The target is the E75 nuclear receptor of Plakobranchus ocellatus, or possibly one domain of it. Its site is mostly helical, with leucines and aromatic residues among many charged side chains.

Target sequence: MSELDLNTKYLDLGARLGRSGDDLAAWVEDKVRQDMERNDRQIERERKREEIELQKQREREERERQRQLELELKRLELETETKRIELSSKDHADGAGPRQSYATQRPKIPLLNDPSQ

Starting nanobody: EVKLVESGGGLVQPGGSLRLSCAASGSTSIPLLFGWYRQTPGKQRDLVADITIGGSSRYGDSVKGRFTISRDNTKNTVYLQMNSLKPEDTAVYYCYGSYEDSGSYWGQGTQVTVSS

Predicted structure:
Amino acid sequence: MSELDLNTKYLDLGARLGRSGDDLAAWVEDKVRQDMERNDRQIERERKREEIELQKQREREERERQRQLELELKRLELETETKRIELSSKDHADGAGPRQSYATQRPKIPLLNDPSQ
Amino acid sequence: EVKLVESGGGLVQPGGSLRLSCAASGSTSIPLLFGWYRQTPGKQRDLVADITIGGSSRYGDSVKGRFTISRDNTKNTVYLQMNSLKPEDTAVYYCYGSYEDSGSYWGQGTQVTVSS
């Protein structure tokens, strides 16, 4: 509510309460000042609340970003472990058969460098 | 800090009645002025009725003869008796109080809907 609106309101109220002349003028000035001061305090409280909400929003966003990074790291860990298992299976299959052929004939078998020789 | 809490709003048929109440808390003094304003979407708040500490009441032109404002200073409460309600009385009704030493205050509002 503007200062002009407050002046009009309090002039009307003061007159209805029986005030007139210089008494009314002084009373109105005091009432308007009181309301303007209260309005200023309310605006400052609202500004502080807005600052707190912005901080909470930033904290929520940071927690969500961290959660997304953790999920992505977990995904990459699972993908990496799957590839390790596949390579491990492939190495065992390649190394198992050639020794039998090598003993009869020297077949072309990848794991000729068995540490037992 | 003063709080104004309205009650008594609701849905009512045309021609019906409602009684609104507004209790003030947070101060031991009583207001110089208690009152009711109403607002429809997109419009300014309009005076419905107010009443001074001395008992002098004032009414908006559209509610004269149908609405009666009163106050009970021992309960720090203002009342609005609304009779012969019309669809154009549909609005959010706000309690208003103005104090000698602590300024002016508004309530949160109570919805009144007049509809068949």
């Amino acid at each position: 509510m503007s200062e002009l609106d407050l002046n009009t309101k309090y002039l009307d109220l003061g007159a209805r309460l029986g005030r007139s002349g210089d008494d009314l003028a002084a009373w109105v000035e005091d009432k308007v000042r009181q309301d303007m001061e209260r309005n200023d305090r309310q605006i400052e409280r609202e500004r502080k609340r807005e600052e707190i909400e912005l901080q909470k929003q930033r904290e929520r966003e940071e927690r969500e970003r961290q959660r997304q990074l953790e999920l992505e790291l977990k995904r990459l860990e699972l993908e990496t472990e799957t590839k390790r298992i596949e390579l491990s299976s492939k190495d065992h299959a390649d190394g198992a058969g050639p020794r039998q052929s090598y003993a009869t004939q020297r077949p072309k078998i990848p794991l000729l460098n068995d540490p037992s020789q | 800090e003063v709080k104004l809490v309205e009650s008594g709003g609701g849905l009512v048929q045309p021609g019906g009645s409602l009684r609104l109440s507004c209790a003030a808390s947070g101060s031991t003094s009583i207001p110089l002025l208690f009152g009711w304003y109403r607002q429809t979407p997109g419009k300014q708040r309009d005076l419905v009725a107010d009443i001074t500490i001395g008992g002098s009441s004032r009414y908006g032109d559209s509610v004269k003869g149908r609405f009666t404002i009163s106050r009970d200073n021992t309960k720090n409460t203002v009342y609005l008796q609304m009779n012969s309600l019309k669809p154009e009385d549909t609005a959010v009704y706000y309690c208003y109080g103005s104090y000698e030493d602590s300024g002016s205050y508004w309530g949160q509002g109570t919805q009144v809907t007049v509809s068949s």

All structures here are computed models, and the binding outcomes are predicted from them, not measured. Numbering runs sequentially along each chain rather than by an antibody scheme. Residues belong to the nanobody unless marked as the target's, and CDR1 to CDR3 are its binding loops.

## Leu32Phe

Q: Leu32 in CDR1 rests against target Leu17 and Trp27. Which bin fits Leu32Phe: stronger binder, weaker binder, or no change?

A: Weaker binder, by prediction. No reliable pose emerges, perhaps because the ring is too bulky here. The start remains the working design.

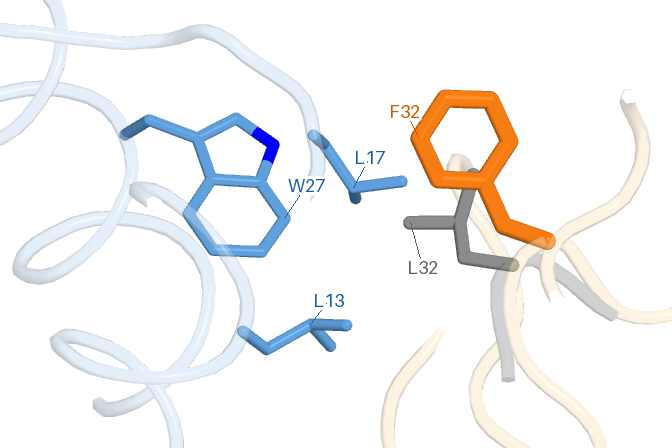
Leu32Phe, with the old side chain gray, the new one orange, and target Leu13, Leu17 and Trp27 blue. Dashes in these pictures mark polar contacts in a single prediction; the text goes by what most predictions agree on, which may be fewer bonds.

## Ser104Asp

Q: Ser104 in CDR3 hydrogen-bonds to target Tyr10 and Asp35, and through backbone to target Asp35 and Arg38. Would Ser104Asp hurt binding?

A: No, it is predicted to help, and it joins the working design. Asp104 trades those bonds for a salt bridge with target Lys9. Charge pairing probably outweighs the losses, which include hydrogen bonds from Ser98 and Glu100.

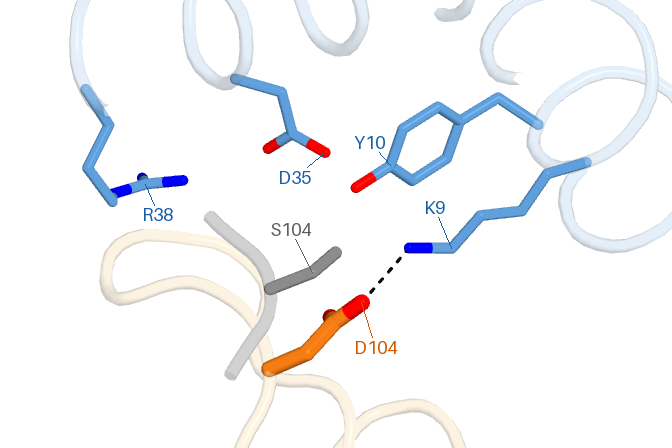
Ser104Asp with target Lys9, Tyr10, Asp35 and Arg38.

## Asp50Gln

Q: Asp50 in CDR2 forms a salt bridge with target Arg16. Is Asp50Gln an upgrade?

A: No, a large predicted downgrade, with no dependable pose. Neutral glutamine cannot form that bridge, which suggests the charge pair anchors the interface.

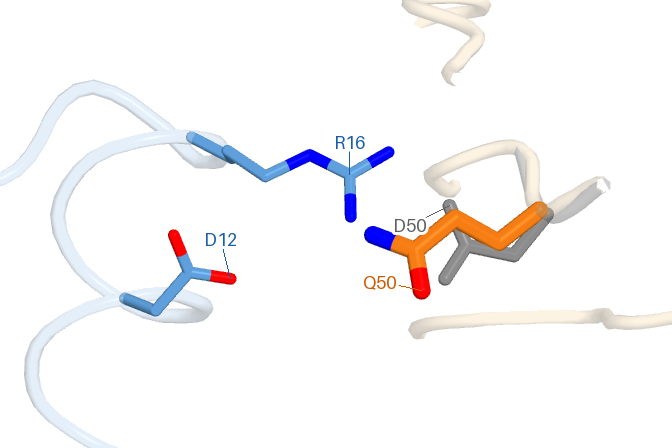
Asp50Gln laid onto the earlier design's pose, with target Asp12 and Arg16.

## Leu33Tyr/Ser57Glu

Q: Leu33 in CDR1 sits against target Leu13, while Ser57 in CDR2 grazes target Arg16. What is the verdict on Leu33Tyr/Ser57Glu: tighter, looser, or the same?

A: Far looser, as modelled, and the nanobody's placement becomes uncertain. Tyrosine may crowd a leucine-sized space, but neither edit can be blamed alone.

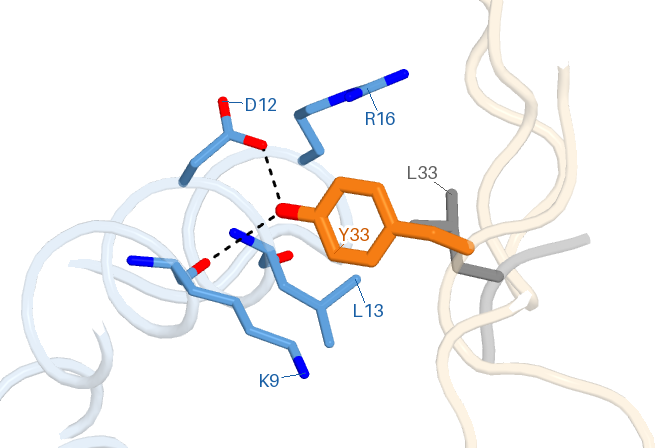
Leu33Tyr with target Lys9, Asp12, Leu13 and Arg16.

## Tyr99Gln

Q: Tyr99 in CDR3 only brushes target Lys31. Does Tyr99Gln sort as stronger, weaker, or no change?

A: Weaker, by prediction. Gln99 makes no lasting target contact, but so small a loss does not explain the result.

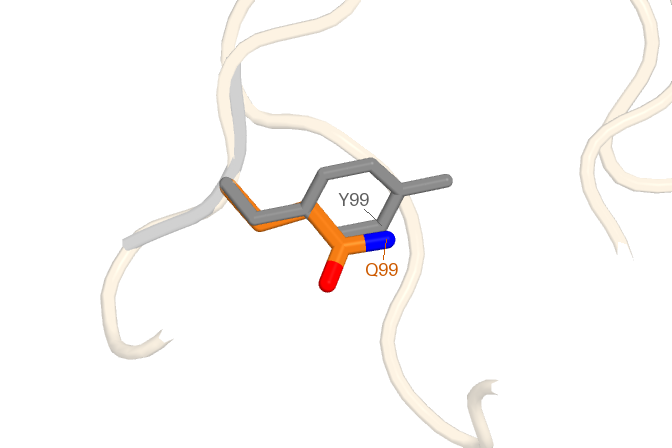
Tyr99Gln, with no target residue near enough to draw.

## Ile30Ser/Ser57Thr

Q: Ile30 in CDR1 has no consistent target contact, and Ser57 skims target Arg16. Would Ile30Ser/Ser57Thr hurt how the nanobody sticks?

A: No, no real effect is expected, and neither edit is kept. Ser30 and Thr57 stay just as peripheral, which probably explains the tolerance.

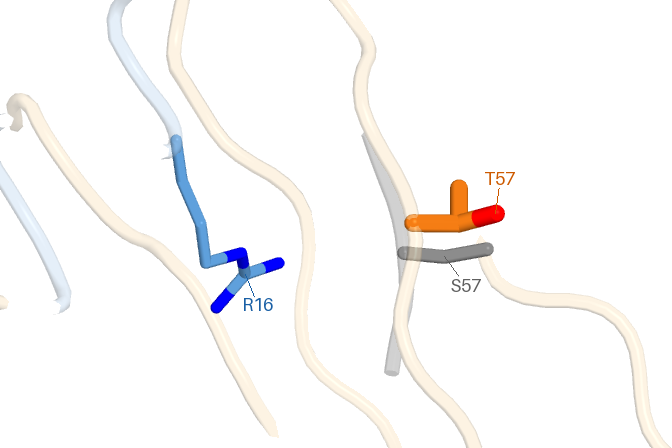
Ser57Thr with target Arg16.

## Leu33Trp/Arg58Gln

Q: Leu33 contacts target Leu13. Arg58 in CDR2 pairs with target Asp12 and lies against target Arg16, despite their like charges. Is Leu33Trp/Arg58Gln an upgrade?

A: No, a steep computed downgrade, without a trustworthy pose. Tryptophan's bulk, the loss of the salt bridge, or both could be responsible.

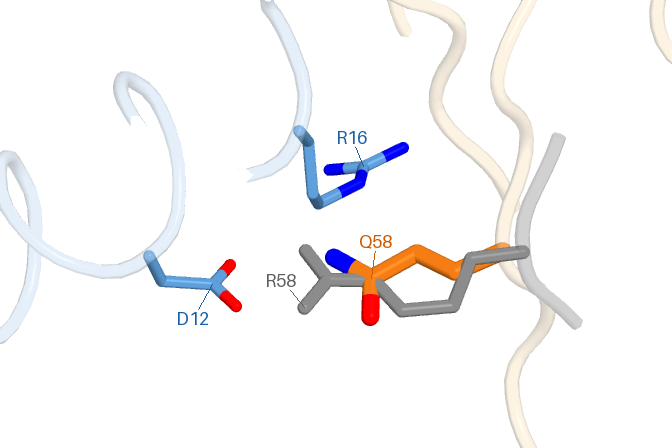
Arg58Gln with target Asp12 and Arg16.

## Ser56Gln/Gly103Val

Q: Ser56 in CDR2 makes a backbone hydrogen bond to target Arg16, and Gly103 in CDR3 hardly reaches target Arg38. Is binding with Ser56Gln/Gly103Val tighter, looser, or the same?

A: About the same, as predicted by the models, so neither edit stays. Gln56 adds packing and another hydrogen bond with target Arg16, and Val103 leans on target Arg38. Extra contacts with flexible arginines may be worth little.

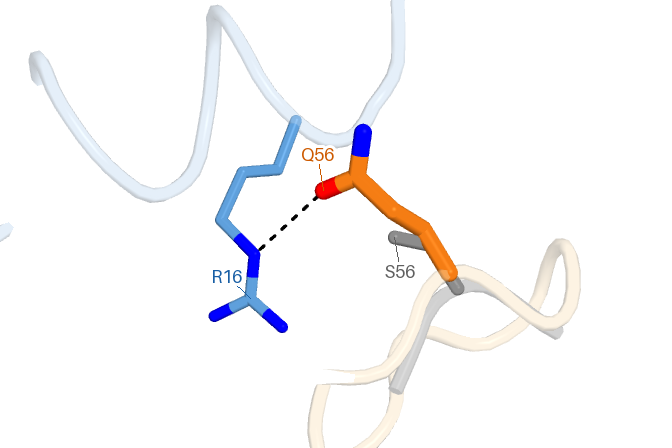
Ser56Gln with target Arg16.

## Gly103Gln

Q: Gly103 has no side chain and scarcely meets target Arg38. Where does Gly103Gln belong: stronger, weaker, or no change?

A: No real change is predicted, and the edit is left out. Gln103 lies along target Arg38 and hydrogen-bonds to it, while Glu100 gains a salt bridge with target Lys31. These polar contacts may only repay the cost of displacing water.

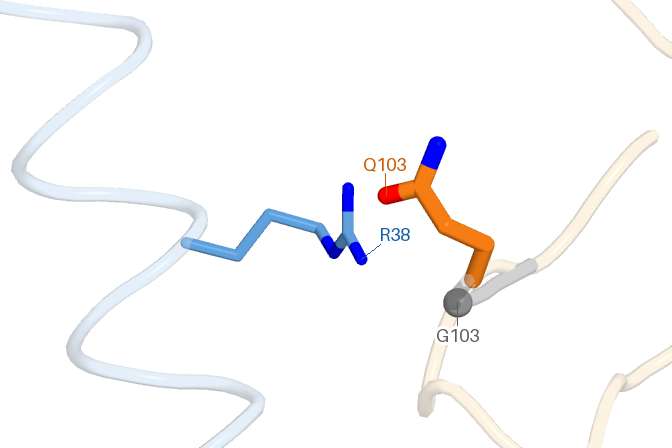
Gly103Gln with target Arg38.

## Ser98Leu

Q: Ser98 in CDR3 now makes only glancing contact with target Lys9. Would Ser98Leu hurt binding?

A: No, it is expected to help, and the working design takes it up. Leu98 settles against target Leu13 and Trp27, and nearby Tyr96 gains packing against target Lys9 and Leu13. Covering this hydrophobic patch is the likely benefit.

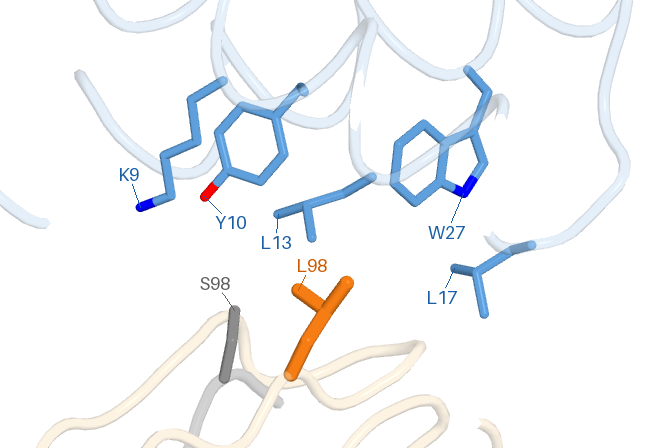
Ser98Leu with target Lys9, Tyr10, Leu13, Leu17 and Trp27.

## Leu33Phe

Q: Leu33 still rests on target Leu13. Is Leu33Phe an upgrade?

A: No, a predicted downgrade. Phe33 reaches target Leu13, Arg16 and Leu17, but Tyr96 and Leu98 both lose their packing against target Leu13. The ring seems to gain its contacts at its neighbours' expense.

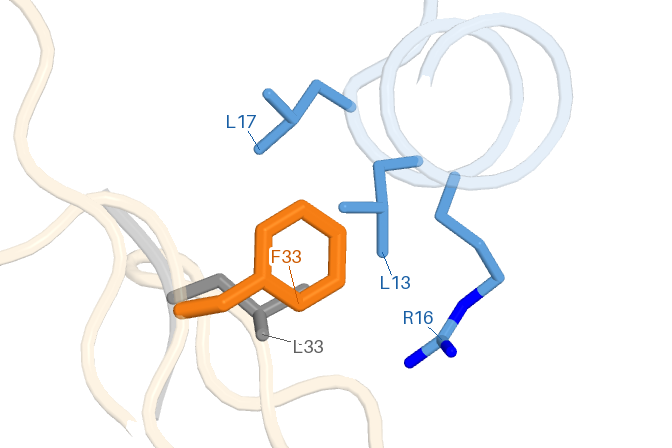
Leu33Phe with target Leu13, Arg16 and Leu17.

## Asp104Lys

Q: Asp104 now forms salt bridges with target Lys9 and Arg38, while lying near the like-charged target Asp35. What is the verdict on Asp104Lys: tighter, looser, or the same?

A: Looser, as computed. Lys104 pairs with target Asp35, but gives up both earlier bridges and puts a positive charge beside target Lys9. On balance, this spot appears to prefer an acid.

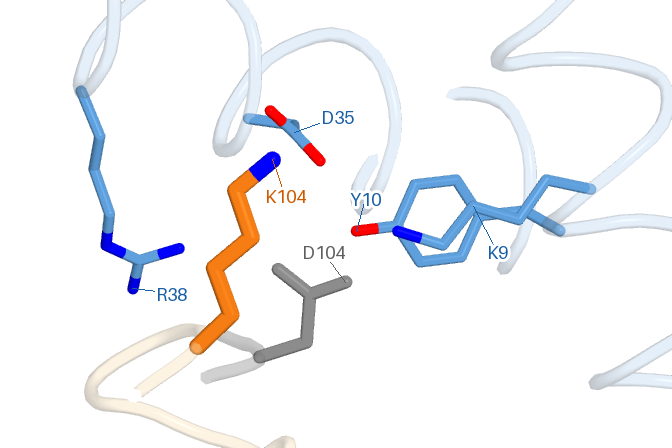
Asp104Lys with target Lys9, Tyr10, Asp35 and Arg38.

## Arg58Tyr

Q: Arg58 bridges to target Asp12 and presses against target Arg16. Which bin takes Arg58Tyr: stronger, weaker, or no change?

A: No change to speak of is predicted, so arginine stays. Tyr58 keeps the packing against target Arg16. Losing the salt bridge may be offset by removing the repulsion between the arginines.

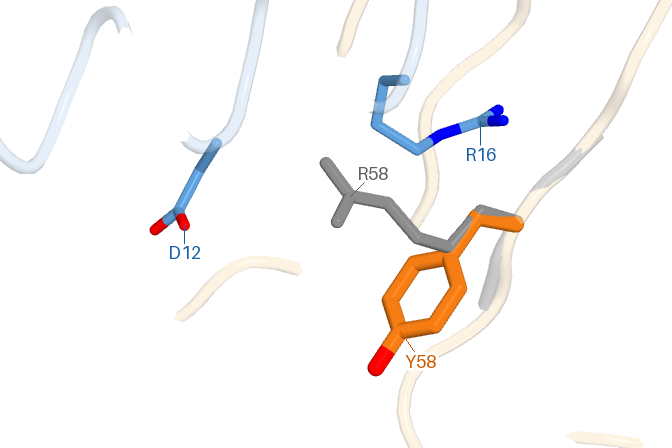
Arg58Tyr with target Asp12 and Arg16.

## Asp50Glu/Tyr105Phe

Q: Asp50 pairs with target Arg16, and Tyr105 in CDR3 just brushes target Arg38. Would Asp50Glu/Tyr105Phe hurt binding?

A: Yes, it's predicted to hurt. Glu50 keeps the bridge and Phe105 remains marginal, but Thr52 and Tyr96 lose packing. The longer acid may shift the fit, though the two edits are not tested separately.

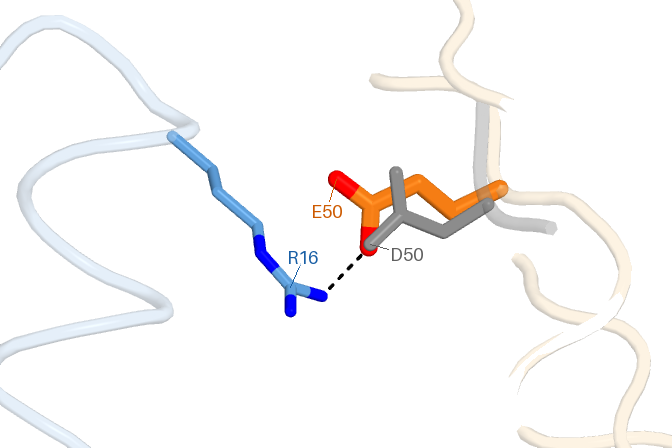
Asp50Glu with target Arg16.

## Tyr105Trp

Q: Tyr105 has only that faint contact with target Arg38. Is Tyr105Trp an upgrade?

A: No, more of a sidegrade by prediction, and it is not kept. Trp105 also merely grazes target Arg38, so the larger ring probably buries little extra surface.

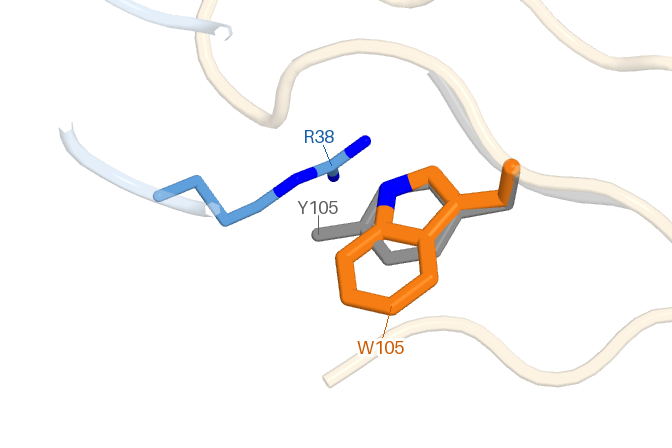
Tyr105Trp with target Arg38.

## Ser57Thr

Q: Ser57 lightly touches target Arg16. Does Ser57Thr alone give tighter, looser, or the same binding?

A: About the same, as modelled, and serine stays. Thr57 makes an equally slight contact, its added methyl group apparently finding nothing to cover.

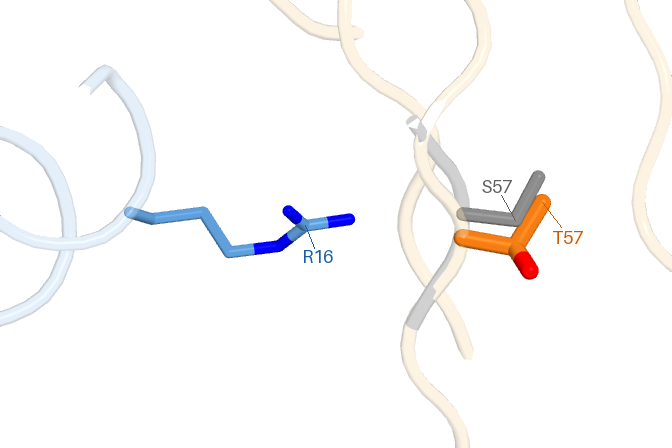
Ser57Thr beside target Arg16.

## Leu32Ala/Gly103Tyr

Q: Leu32 now rests on target Leu17, and Gly103 still skims target Arg38. Does Leu32Ala/Gly103Tyr sort as stronger, weaker, or no change?

A: Stronger, by prediction, and both edits enter the working design. Ala32 keeps contact with target Leu17. Tyr103 lies against target Gln34 and Arg38 and hydrogen-bonds to target Arg41. Glu100 gains packing against target Leu17 and a salt bridge with target Arg19, although Leu98 loses target Trp27. Alanine may make room for CDR3 while the ring extends the interface, but neither edit can take sole credit.

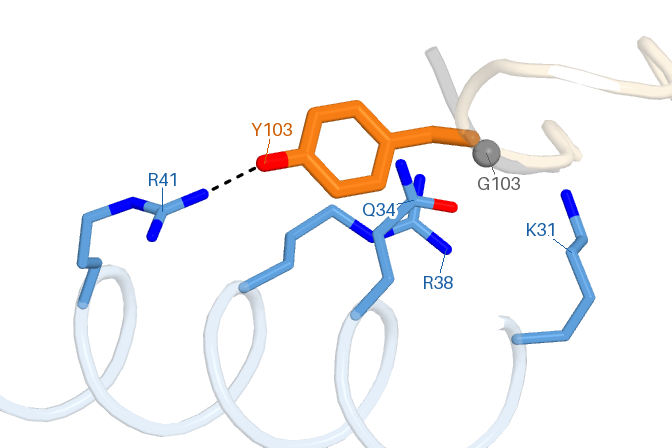
Gly103Tyr with target Lys31, Gln34, Arg38 and Arg41.

## Tyr103Phe

Q: Tyr103 covers target Gln34 and Arg38 and hydrogen-bonds to target Arg41. Would Tyr103Phe hurt binding?

A: No, no real effect is expected, and tyrosine stays. Phe103 keeps the packing without the hydrogen bond, suggesting that the hydroxyl contributes little.

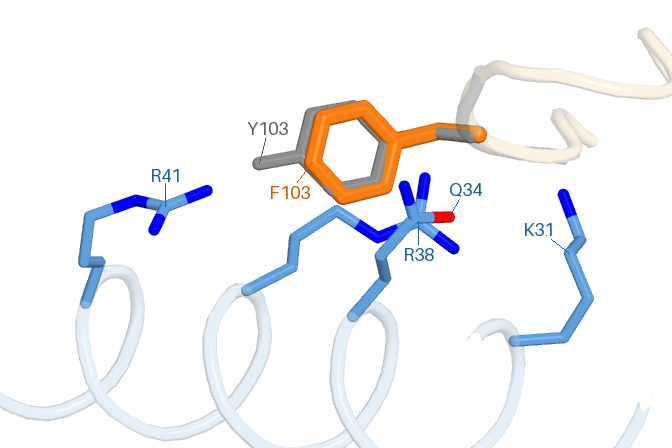
Tyr103Phe with target Lys31, Gln34, Arg38 and Arg41.

## The resulting design

The best design carries Leu32Ala/Ser98Leu/Gly103Tyr/Ser104Asp. It is predicted to bind far better than the start, with moderate confidence in the modelled interface.

Final sequence: EVKLVESGGGLVQPGGSLRLSCAASGSTSIPALFGWYRQTPGKQRDLVADITIGGSSRYGDSVKGRFTISRDNTKNTVYLQMNSLKPEDTAVYYCYGLYEDSYDYWGQGTQVTVSS

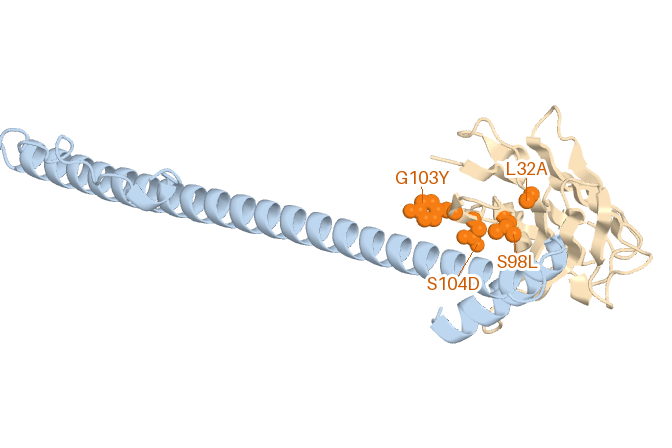
The whole final complex, with the target pale blue, the nanobody pale orange, and side chains that differ from the start as orange spheres.

## What this target wants

The predictions favor compact hydrophobic packing flanked by salt bridges. Leu33, Tyr96 and Leu98 share target Leu13. A short acid at position 50 pairs with target Arg16, and another at 104 pairs with target Lys9 and Arg38. A small residue at 32 is favored together with an aromatic ring at 103, a combination in which Glu100 reaches target Arg19. Tyrosine is preferred to glutamine at 99, for unclear reasons.

The predictions disfavor aromatic bulk at 32 or 33, loss of the charge at 50, and lysine at 104. Lengthening the acid at 50 is also suspect. Threonine at 57, tyrosine at 58 and tryptophan at 105 are tolerated without predicted gain.